# Designing a minibinder against a Burkholderia pseudomallei sce7725 family protein

This site asks a binder to satisfy two kinds of chemistry at once. A strand offers backbone groups that need hydrogen-bond partners, while the neighboring helix mixes hydrophobic side chains with charged ones. The target is a sce7725 family protein from Burkholderia pseudomallei, possibly a single domain of it.

Target sequence: MYYPYLYARRGEVLAFRDVVNQLKADGTVIPVLEPVSSNISSLRLALDAAKKAAQPAYVVINPFLGKFKDVDDATKAWMIDAVSIVKSNPFVRPTFIAGQNETLPQLRAFVKAWGGREAGVTCPLR

Starting binder: DEHTFHITITSEDAKELEKFLEAVESGNSEKAKKAIRRFVKYAKRNNNPEMLLALLFIFISDFKSLEDKIEVVLNFLSFMKDD

Modelled complex:
């Protein structure tokens, strides 16, 4: 099983959307998507297409790069929408990204919230 | 190619991981050592060495001192050899 890592920018998520049927037919590729923009529109379109194709995707739900370095109304709204998407789409696998301060308490909270469904942990190597 | 290490978490993995993390965060070093040993046994029985590597990375990321990082790595390696 191969887990290609993508930033969830407009170009990358729309490319994923466009190949979702081929990925499903192959069955050996499940992308990991890390959000870096508070714009959820392109991500939502790609995840809707993945749902229709029954193609799983890992989505990082604790992003900290790009726009997510800021805690403001836009990033808070994104978090609310992302949780809603994960709850309503069984092909979206919530994913924890490690490497920030306080990673162990954050991982414990993640496992408590999402451990009842298929989930992921990703570790950036530095 | 950006280098990331990704693992999948089953619901059974999540149950064992929650027990392990609760023990580690308890502040009791004896409980933490026992929890490490128990979790290494679980991961070995399930042929999931990648989960152990992910946890080692996470522990190293959270510890500030080189001595603590070395101690954690040695404990994981020691328990892997026992079982």
């Amino acid at each position: 099983m191969y887990y290609p890592y993508l930033y969830a920018r407009r170009g990358e998520v729309l490319a994923f959307r466009d190949v979702v049927n081929q990925l499903k037919a192959d069955g050996t590729v499940i992308p990991v998507l890390e959000p870096v923009s508070s714009n959820i529109s392109s991500l939502r379109l790609a995840l809707d297409a993945a749902k229709k194709a029954a193609q799983p995707a890992y989505v990082v739900i604790n992003p900290f790069l790009g726009k997510f370095k800021d805690v403001d109304d836009a990033t808070k709204a994104w978090m609310i929408d992302a949780v809603s998407i994960v709850k309503s789409n069984p092909f979206v696998r919530p994913t924890f990204i490690a490497g920030q301060n306080e990673t162990l308490p954050q991982l414990r909270a993640f496992v408590k919230a999402w451990g009842g469904r298929e989930a992921g942990v990703t570790c950036p190597l530095r | 190619d950006e280098h990331t290490f990704h693992i999948t978490i089953t619901s059974e993995d999540a149950k064992e991981l929650e027990k392990f993390l609760e023990a580690v965060e308890s502040g009791n070093s004896e409980k933490a050592k026992k929890a490490i040993r128990r979790f290494v046994k679980y991961a070995k029985r399930n042929n999931n060495p990648e989960m152990l590597l992910a946890l080692l990375f996470i522990f190293i990321s959270d510890f500030k001192s080189l001595e603590d990082k070395i101690e954690v790595v040695l404990n994981f390696l020691s328990f892997m050899k026992d079982d």

All structures and outcomes here are model predictions, and experiments could show something different.

The 83-residue binder pairs its first strand with target Ala119 through Leu125. Its first helix lies against target Leu107, Arg108 and Val111, and its third meets target Ala98, Thr103 and Leu104. Mutations always refer to the binder. Each mutant is built on and compared with the baseline, the best design so far.

## His6Glu, Thr10Tyr and Ala14Gln

The predicted call on this mutant is sharply reduced binding. In the baseline, binder His6 lies against target Tyr3, Val32 and Tyr58, Ala14 sits against target Gly115, and Thr10 only grazes that glycine. No reliable pose emerges for the mutant. A carboxylate may suit the largely nonpolar patch poorly, though either enlarged neighbor of the glycine could also be responsible.

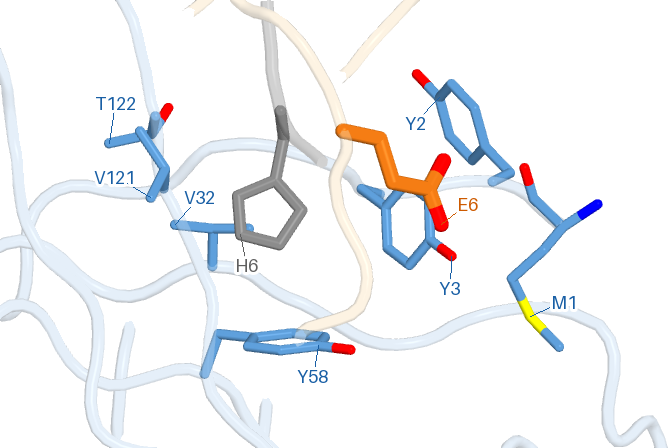
His6Glu laid onto the earlier pose near target Tyr3, Val32 and Tyr58, with the old side chain gray, the new one orange and target residues blue. Only one of the repeated predictions is pictured each time, with dashes for its possible hydrogen bonds; the text counts only contacts that most of the models share.

## Phe57Ala and Asp62Glu

Next to the baseline, this mutant is predicted to bind worse. Binder Phe57 normally covers target Ala98, Cys123 and Pro124, while Asp62 hydrogen-bonds to target Thr103 and the backbone of Leu104. The new placement is uncertain, but alanine gives up the ring, and the longer glutamate may overshoot those backbone groups.

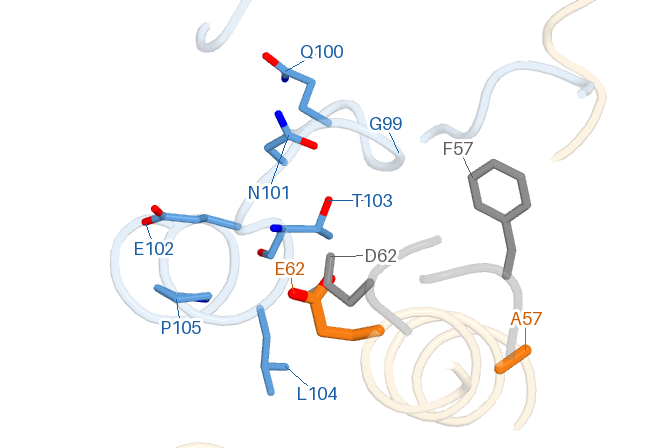
Asp62Glu and Phe57Ala, shown with target Gly99, Thr103, Leu104 and Pro105.

## Phe5Tyr, Thr8Ser, Phe57Met and Ile58Thr

Carrying these mutations, the binder forms a weaker predicted interaction than the baseline. On the strand, Phe5 pairs with the backbone of target Cys123 and Thr8 touches target Tyr58. On the third helix, the mutant loses the Phe57 ring and puts a hydroxyl where Ile58 meets target Ala98, Thr103 and Leu104. Poorer hydrophobic contact is plausible, though there is no dependable pose to confirm it.

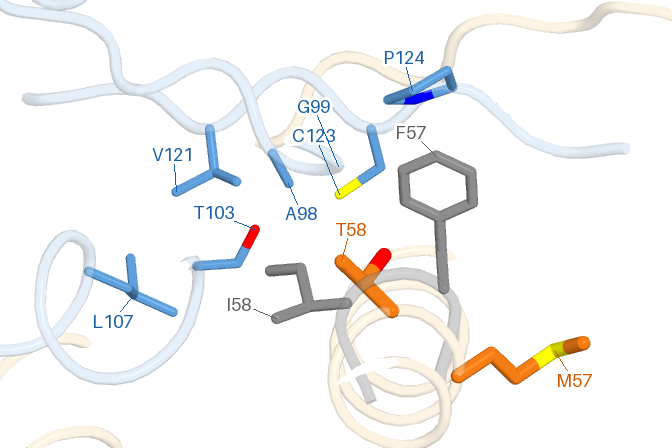
Ile58Thr and Phe57Met, shown with target Ala98, Thr103, Cys123 and Pro124.

## Ile9Thr, Ala14Val, Ile58Leu and Asp62Lys

This set seems to hurt predicted binding badly. Threonine adds polarity where binder Ile9 covers target Ala119, Gly120 and Val121, and lysine cannot accept the hydrogen bonds that Asp62 does. Valine adds bulk beside target Gly115, and leucine reshapes the contact with target Leu104. The model cannot place the mutant with confidence, and the causes cannot be separated.

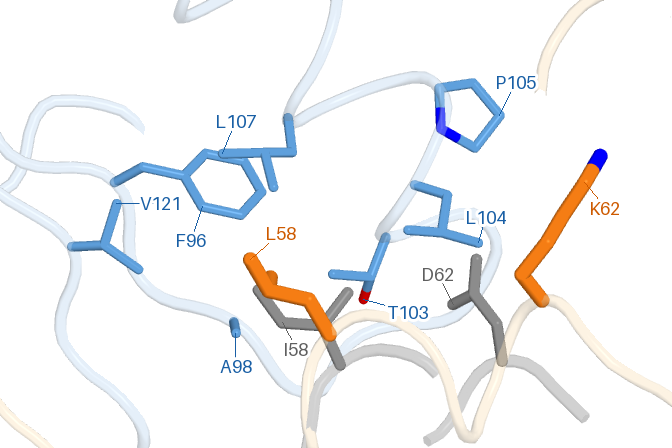
Asp62Lys and Ile58Leu laid onto the earlier pose near target Ala98, Thr103 and Leu104.

## Thr4Met, Phe5Leu and Phe57Tyr

This mutant's predicted affinity is higher than the baseline's. Binder Met4 keeps threonine's contact with target Tyr5 and extends to Pro124. Leu5 preserves the backbone pairing and adds contact with target Leu125. Tyr57 retains the old ring's contacts, also reaches target Leu125, and hydrogen-bonds to the backbone of target Pro124. Together they appear to secure this end of the target strand, and all three carry forward.

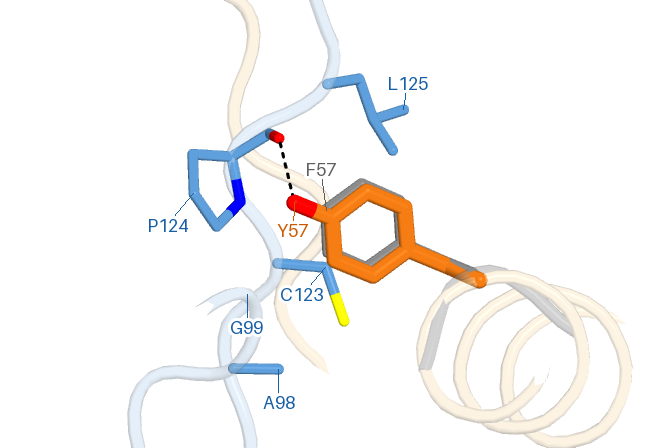
Phe57Tyr, shown with target Ala98, Cys123, Pro124 and Leu125.

## Glu2Gln and Leu5Lys

The prediction here is a large loss of binding. Binder Glu2 rests against target Arg126, whereas neutral glutamine only brushes target Pro124 and Leu125. Lys5 keeps leucine's contacts and adds a backbone hydrogen bond to target Thr122, while binder Asp62 loses its packing against target Thr103. A positive charge beside target Leu125 may be costly, but the contacts do little to explain so large a drop.

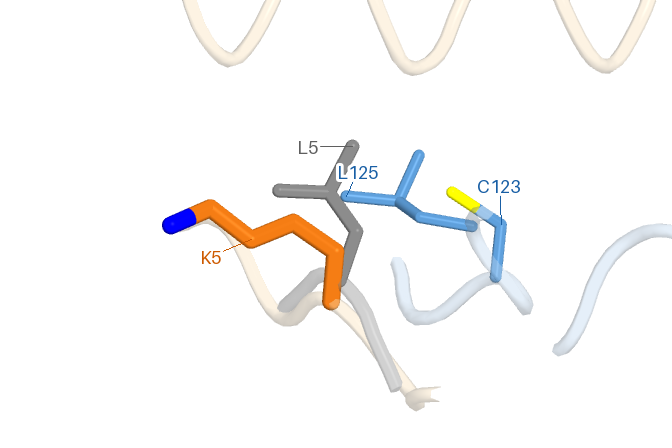
Leu5Lys, shown with target Cys123 and Leu125.

## Glu2Arg, Ile9Thr, Ser11Ala and Leu21Phe

Compared with the baseline, this mutant is expected to bind far worse. Arginine brings a like charge toward target Arg126, and phenylalanine enlarges the side chain lying against target Leu107 and Arg108. Binder Ser11 has little contact to lose. No trustworthy pose results, but Ile9Thr has now appeared in two steep declines, which casts suspicion on polarity there.

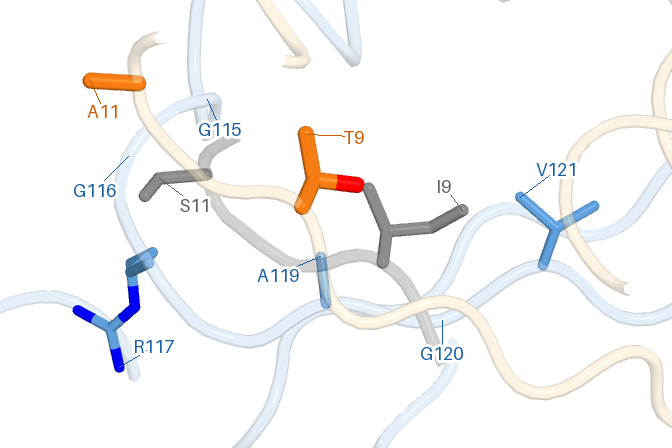
Ile9Thr and Ser11Ala, shown with target Gly115, Gly116, Ala119 and Val121.

## His6Phe, Ile7Ser and Ile9Val

With these mutations, the modelled interaction roughly matches the baseline's. Binder Phe6 covers most of histidine's patch, missing target Thr122, and Val9 keeps all of isoleucine's contacts. Ser7 stops packing against target Val121 but holds the backbone pairing, and binder Tyr57 loses touch with target Ala98. Position 7 seems to need little side chain. The baseline stays.

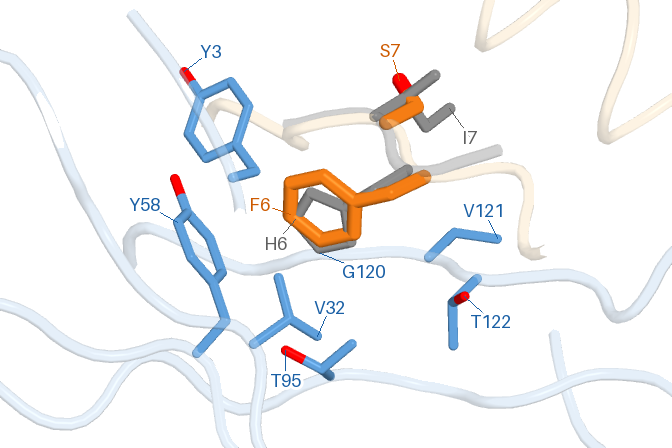
His6Phe and Ile7Ser, shown with target Tyr3, Val32, Tyr58 and Val121.

## His3Tyr, Met4Leu and Ala14Lys

This combination looks very damaging to predicted binding. Binder His3 pairs with target Leu125 through its backbone, which tyrosine could also do. Leucine may lack methionine's reach across target Tyr5 and Pro124, and lysine again adds bulk beside target Gly115. With the pose unresolved, both explanations remain conjecture.

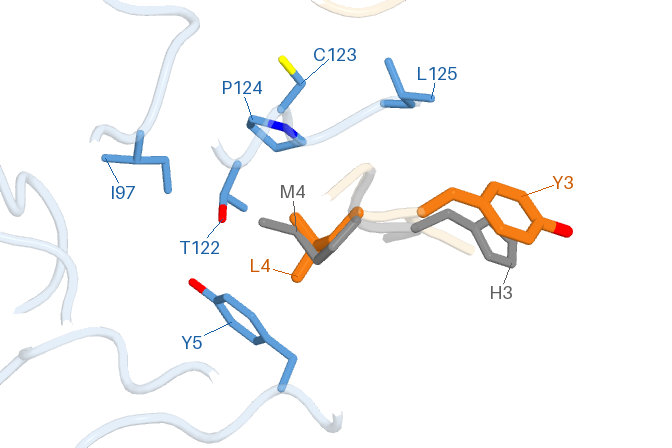
Met4Leu and His3Tyr, shown with target Tyr5, Pro124 and Leu125.

## Ile7Phe, Leu17Lys, Glu25Met and Tyr57Trp

Computed affinity falls far below the baseline's. Methionine cannot form Glu25's salt bridge with target Arg108, and tryptophan lacks the hydroxyl that suits Tyr57 to the backbone of target Pro124. Lysine puts a charge where Leu17 meets target Val111, and phenylalanine may crowd target Val121. No convincing complex emerges, and any of these could contribute.

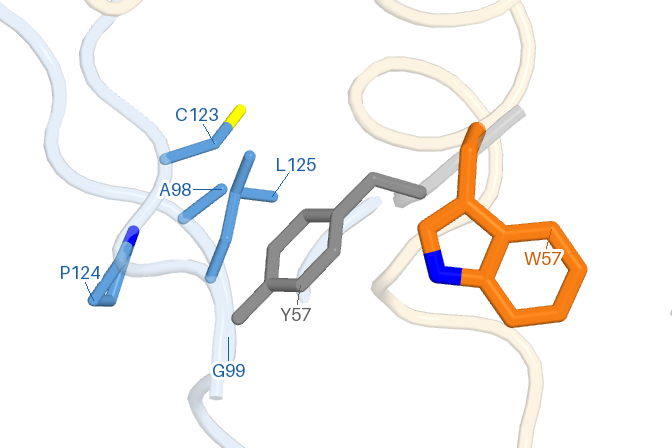
Tyr57Trp laid onto the earlier pose near target Ala98, Cys123, Pro124 and Leu125.

## Thr8Glu and Ser11Pro

The predicted call on this pair is enhanced binding. Binder Ser11 only skims target Gly115 and Gly116, while proline settles against Gly116 and Arg117 and may also stiffen the start of the binder's first helix. Glu8 gives up threonine's contacts with target Tyr3 and Tyr58 and sits near the like-charged target Glu118. Its contacts do not explain the gain, and neither mutation is tested alone. Both join the baseline.

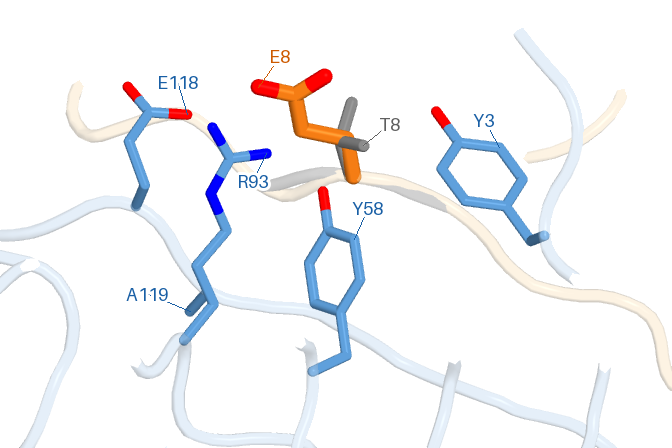
Thr8Glu, shown with target Tyr3, Tyr58, Arg93 and Glu118.

## Met4Ile, Ile9Lys and Ala14Asn

Set against the new baseline, this mutant is predicted to bind far worse. Lysine brings a charge to the nonpolar contact with target Ala119 through Val121, asparagine enlarges the residue facing target Gly115, and isoleucine shortens the reach toward target Pro124. The pose is unreliable, but each change echoes one in an earlier unfavorable mutant.

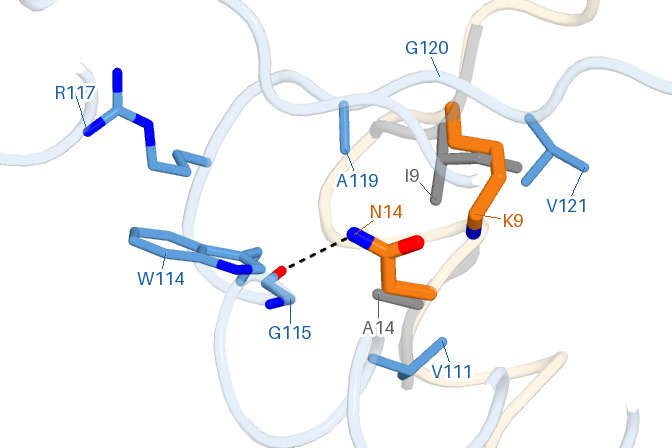
Ile9Lys and Ala14Asn, shown with target Val111, Gly115, Ala119 and Val121.

## Glu2Ser, Met4Arg, His6Phe and Glu8Pro

Bearing these mutations, the binder is expected to hold the target about as well as the baseline does. Ser2 loses a salt bridge with target Arg126, while Arg4 keeps methionine's contacts and gains a bridge to target Glu34. Phe6 trades target Thr122 for Thr95. Pro8 removes the charge near target Glu118 and touches target Tyr3 and Tyr58. These and smaller shifts elsewhere apparently cancel, and nothing carries forward.

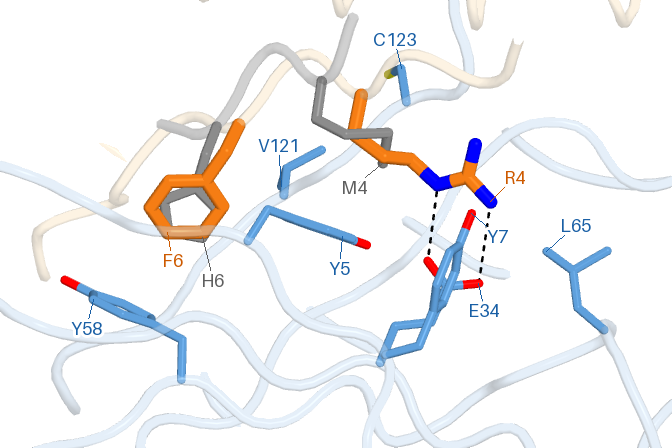
His6Phe and Met4Arg, shown with target Tyr5, Glu34, Tyr58 and Val121.

## Glu2Asp, Ile9Asp, Leu21Gln and Ala54Phe

These mutations appear to harm predicted binding severely. Binder positions 9 and 21 turn polar where they face target Val121 and Leu107, respectively. Phenylalanine adds a ring where Ala54 just reaches target Cys123, and aspartate shortens the partner of target Arg126. The mutant has no credible pose, continuing the pattern for polar residues at position 9.

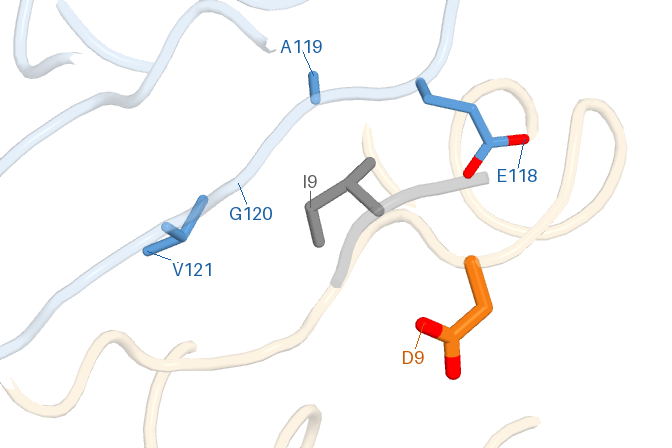
Ile9Asp laid onto the earlier pose near target Glu118, Ala119, Gly120 and Val121.

## Ala14His and Ile58Phe

Predicted affinity is much lower than the baseline's. Binder His14 adds contacts with target Val111 and Trp114 and hydrogen-bonds to the backbones of target Trp114 and Arg117. Phe58, however, exchanges isoleucine's contacts with target Ala98, Thr103, Leu104 and Leu107 for Cys123 alone. Binder Ile7 and Tyr57 also lose contacts. The larger side chains may disturb the overall fit, so a local gain in hydrogen bonds can mislead.

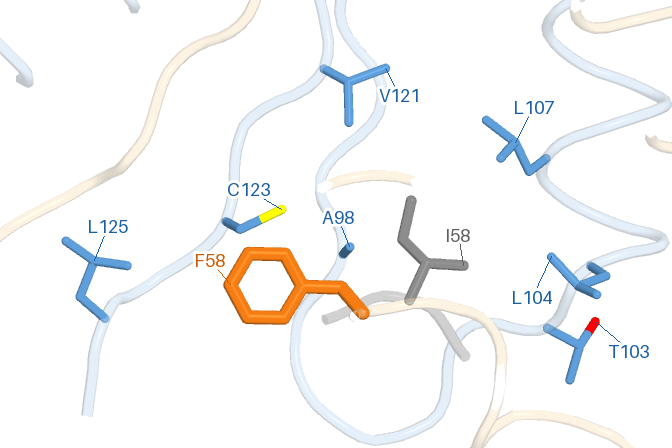
Ile58Phe, shown with target Ala98, Thr103, Leu104, Leu107 and Cys123.

## Asp1Ser, Ile7Ala, Ala14Ser and Glu18Ile

The prediction for this mutant is improved binding. Binder Ile18 rests on target Val111 and Lys112, which glutamate hardly reaches, plausibly extending the hydrophobic contact between the helices. Ala7 keeps only its backbone pairing with target Val121, Ser14 stays against target Gly115, and position 1 makes no lasting contact either way. Binder Glu8 now hydrogen-bonds to target Tyr58 and is clear of Glu118, although binder His6 and Glu22 lose some contact. The four mutations share the credit and are kept.

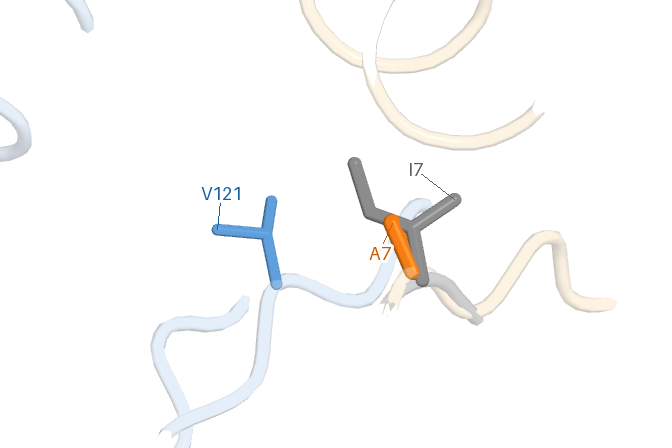
Ile7Ala, shown with target Val121.

## The resulting design

That last mutant is the best overall, with a confidently modelled interface and far better predicted binding than the start. It carries Asp1Ser, Thr4Met, Phe5Leu, Ile7Ala, Thr8Glu, Ser11Pro, Ala14Ser, Glu18Ile and Phe57Tyr.

Final binder: SEHMLHAEITPEDSKELIKFLEAVESGNSEKAKKAIRRFVKYAKRNNNPEMLLALLYIFISDFKSLEDKIEVVLNFLSFMKDD

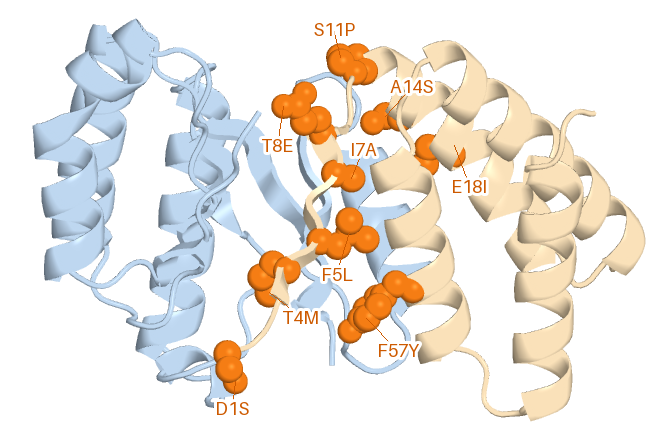
The whole final complex, with the target pale blue, the binder pale orange and the side chains that differ from the start as orange spheres.

## What this target wants from a binder

These preferences are inferred from mutations made in groups. The predictions favor a strand whose positions 3, 5, 7 and 9 pair with the backbones of target Leu125, Cys123, Val121 and Ala119. Binder position 9 suits isoleucine or valine, while position 7 can be small. Position 6 takes histidine or phenylalanine against target Tyr3, Val32 and Tyr58. Position 4 suits a long, flexible side chain such as methionine or arginine, and position 5 suits leucine.

On the binder's first helix, the predictions favor proline at 11, alanine or serine at 14, aliphatic residues at 17, 18 and 21 against target Val111 and Leu107, and Glu25 opposite target Arg108. On the third, they favor Tyr57 bonding to target Pro124, Ile58 and Phe59 against target Leu104, and Asp62 bonding to the backbone at target Thr103 and Leu104.

They disfavor polar or charged residues at binder position 9, anything larger than serine at 14, and replacement of Ile58 or Asp62, since every mutant containing such a change is predicted to bind worse.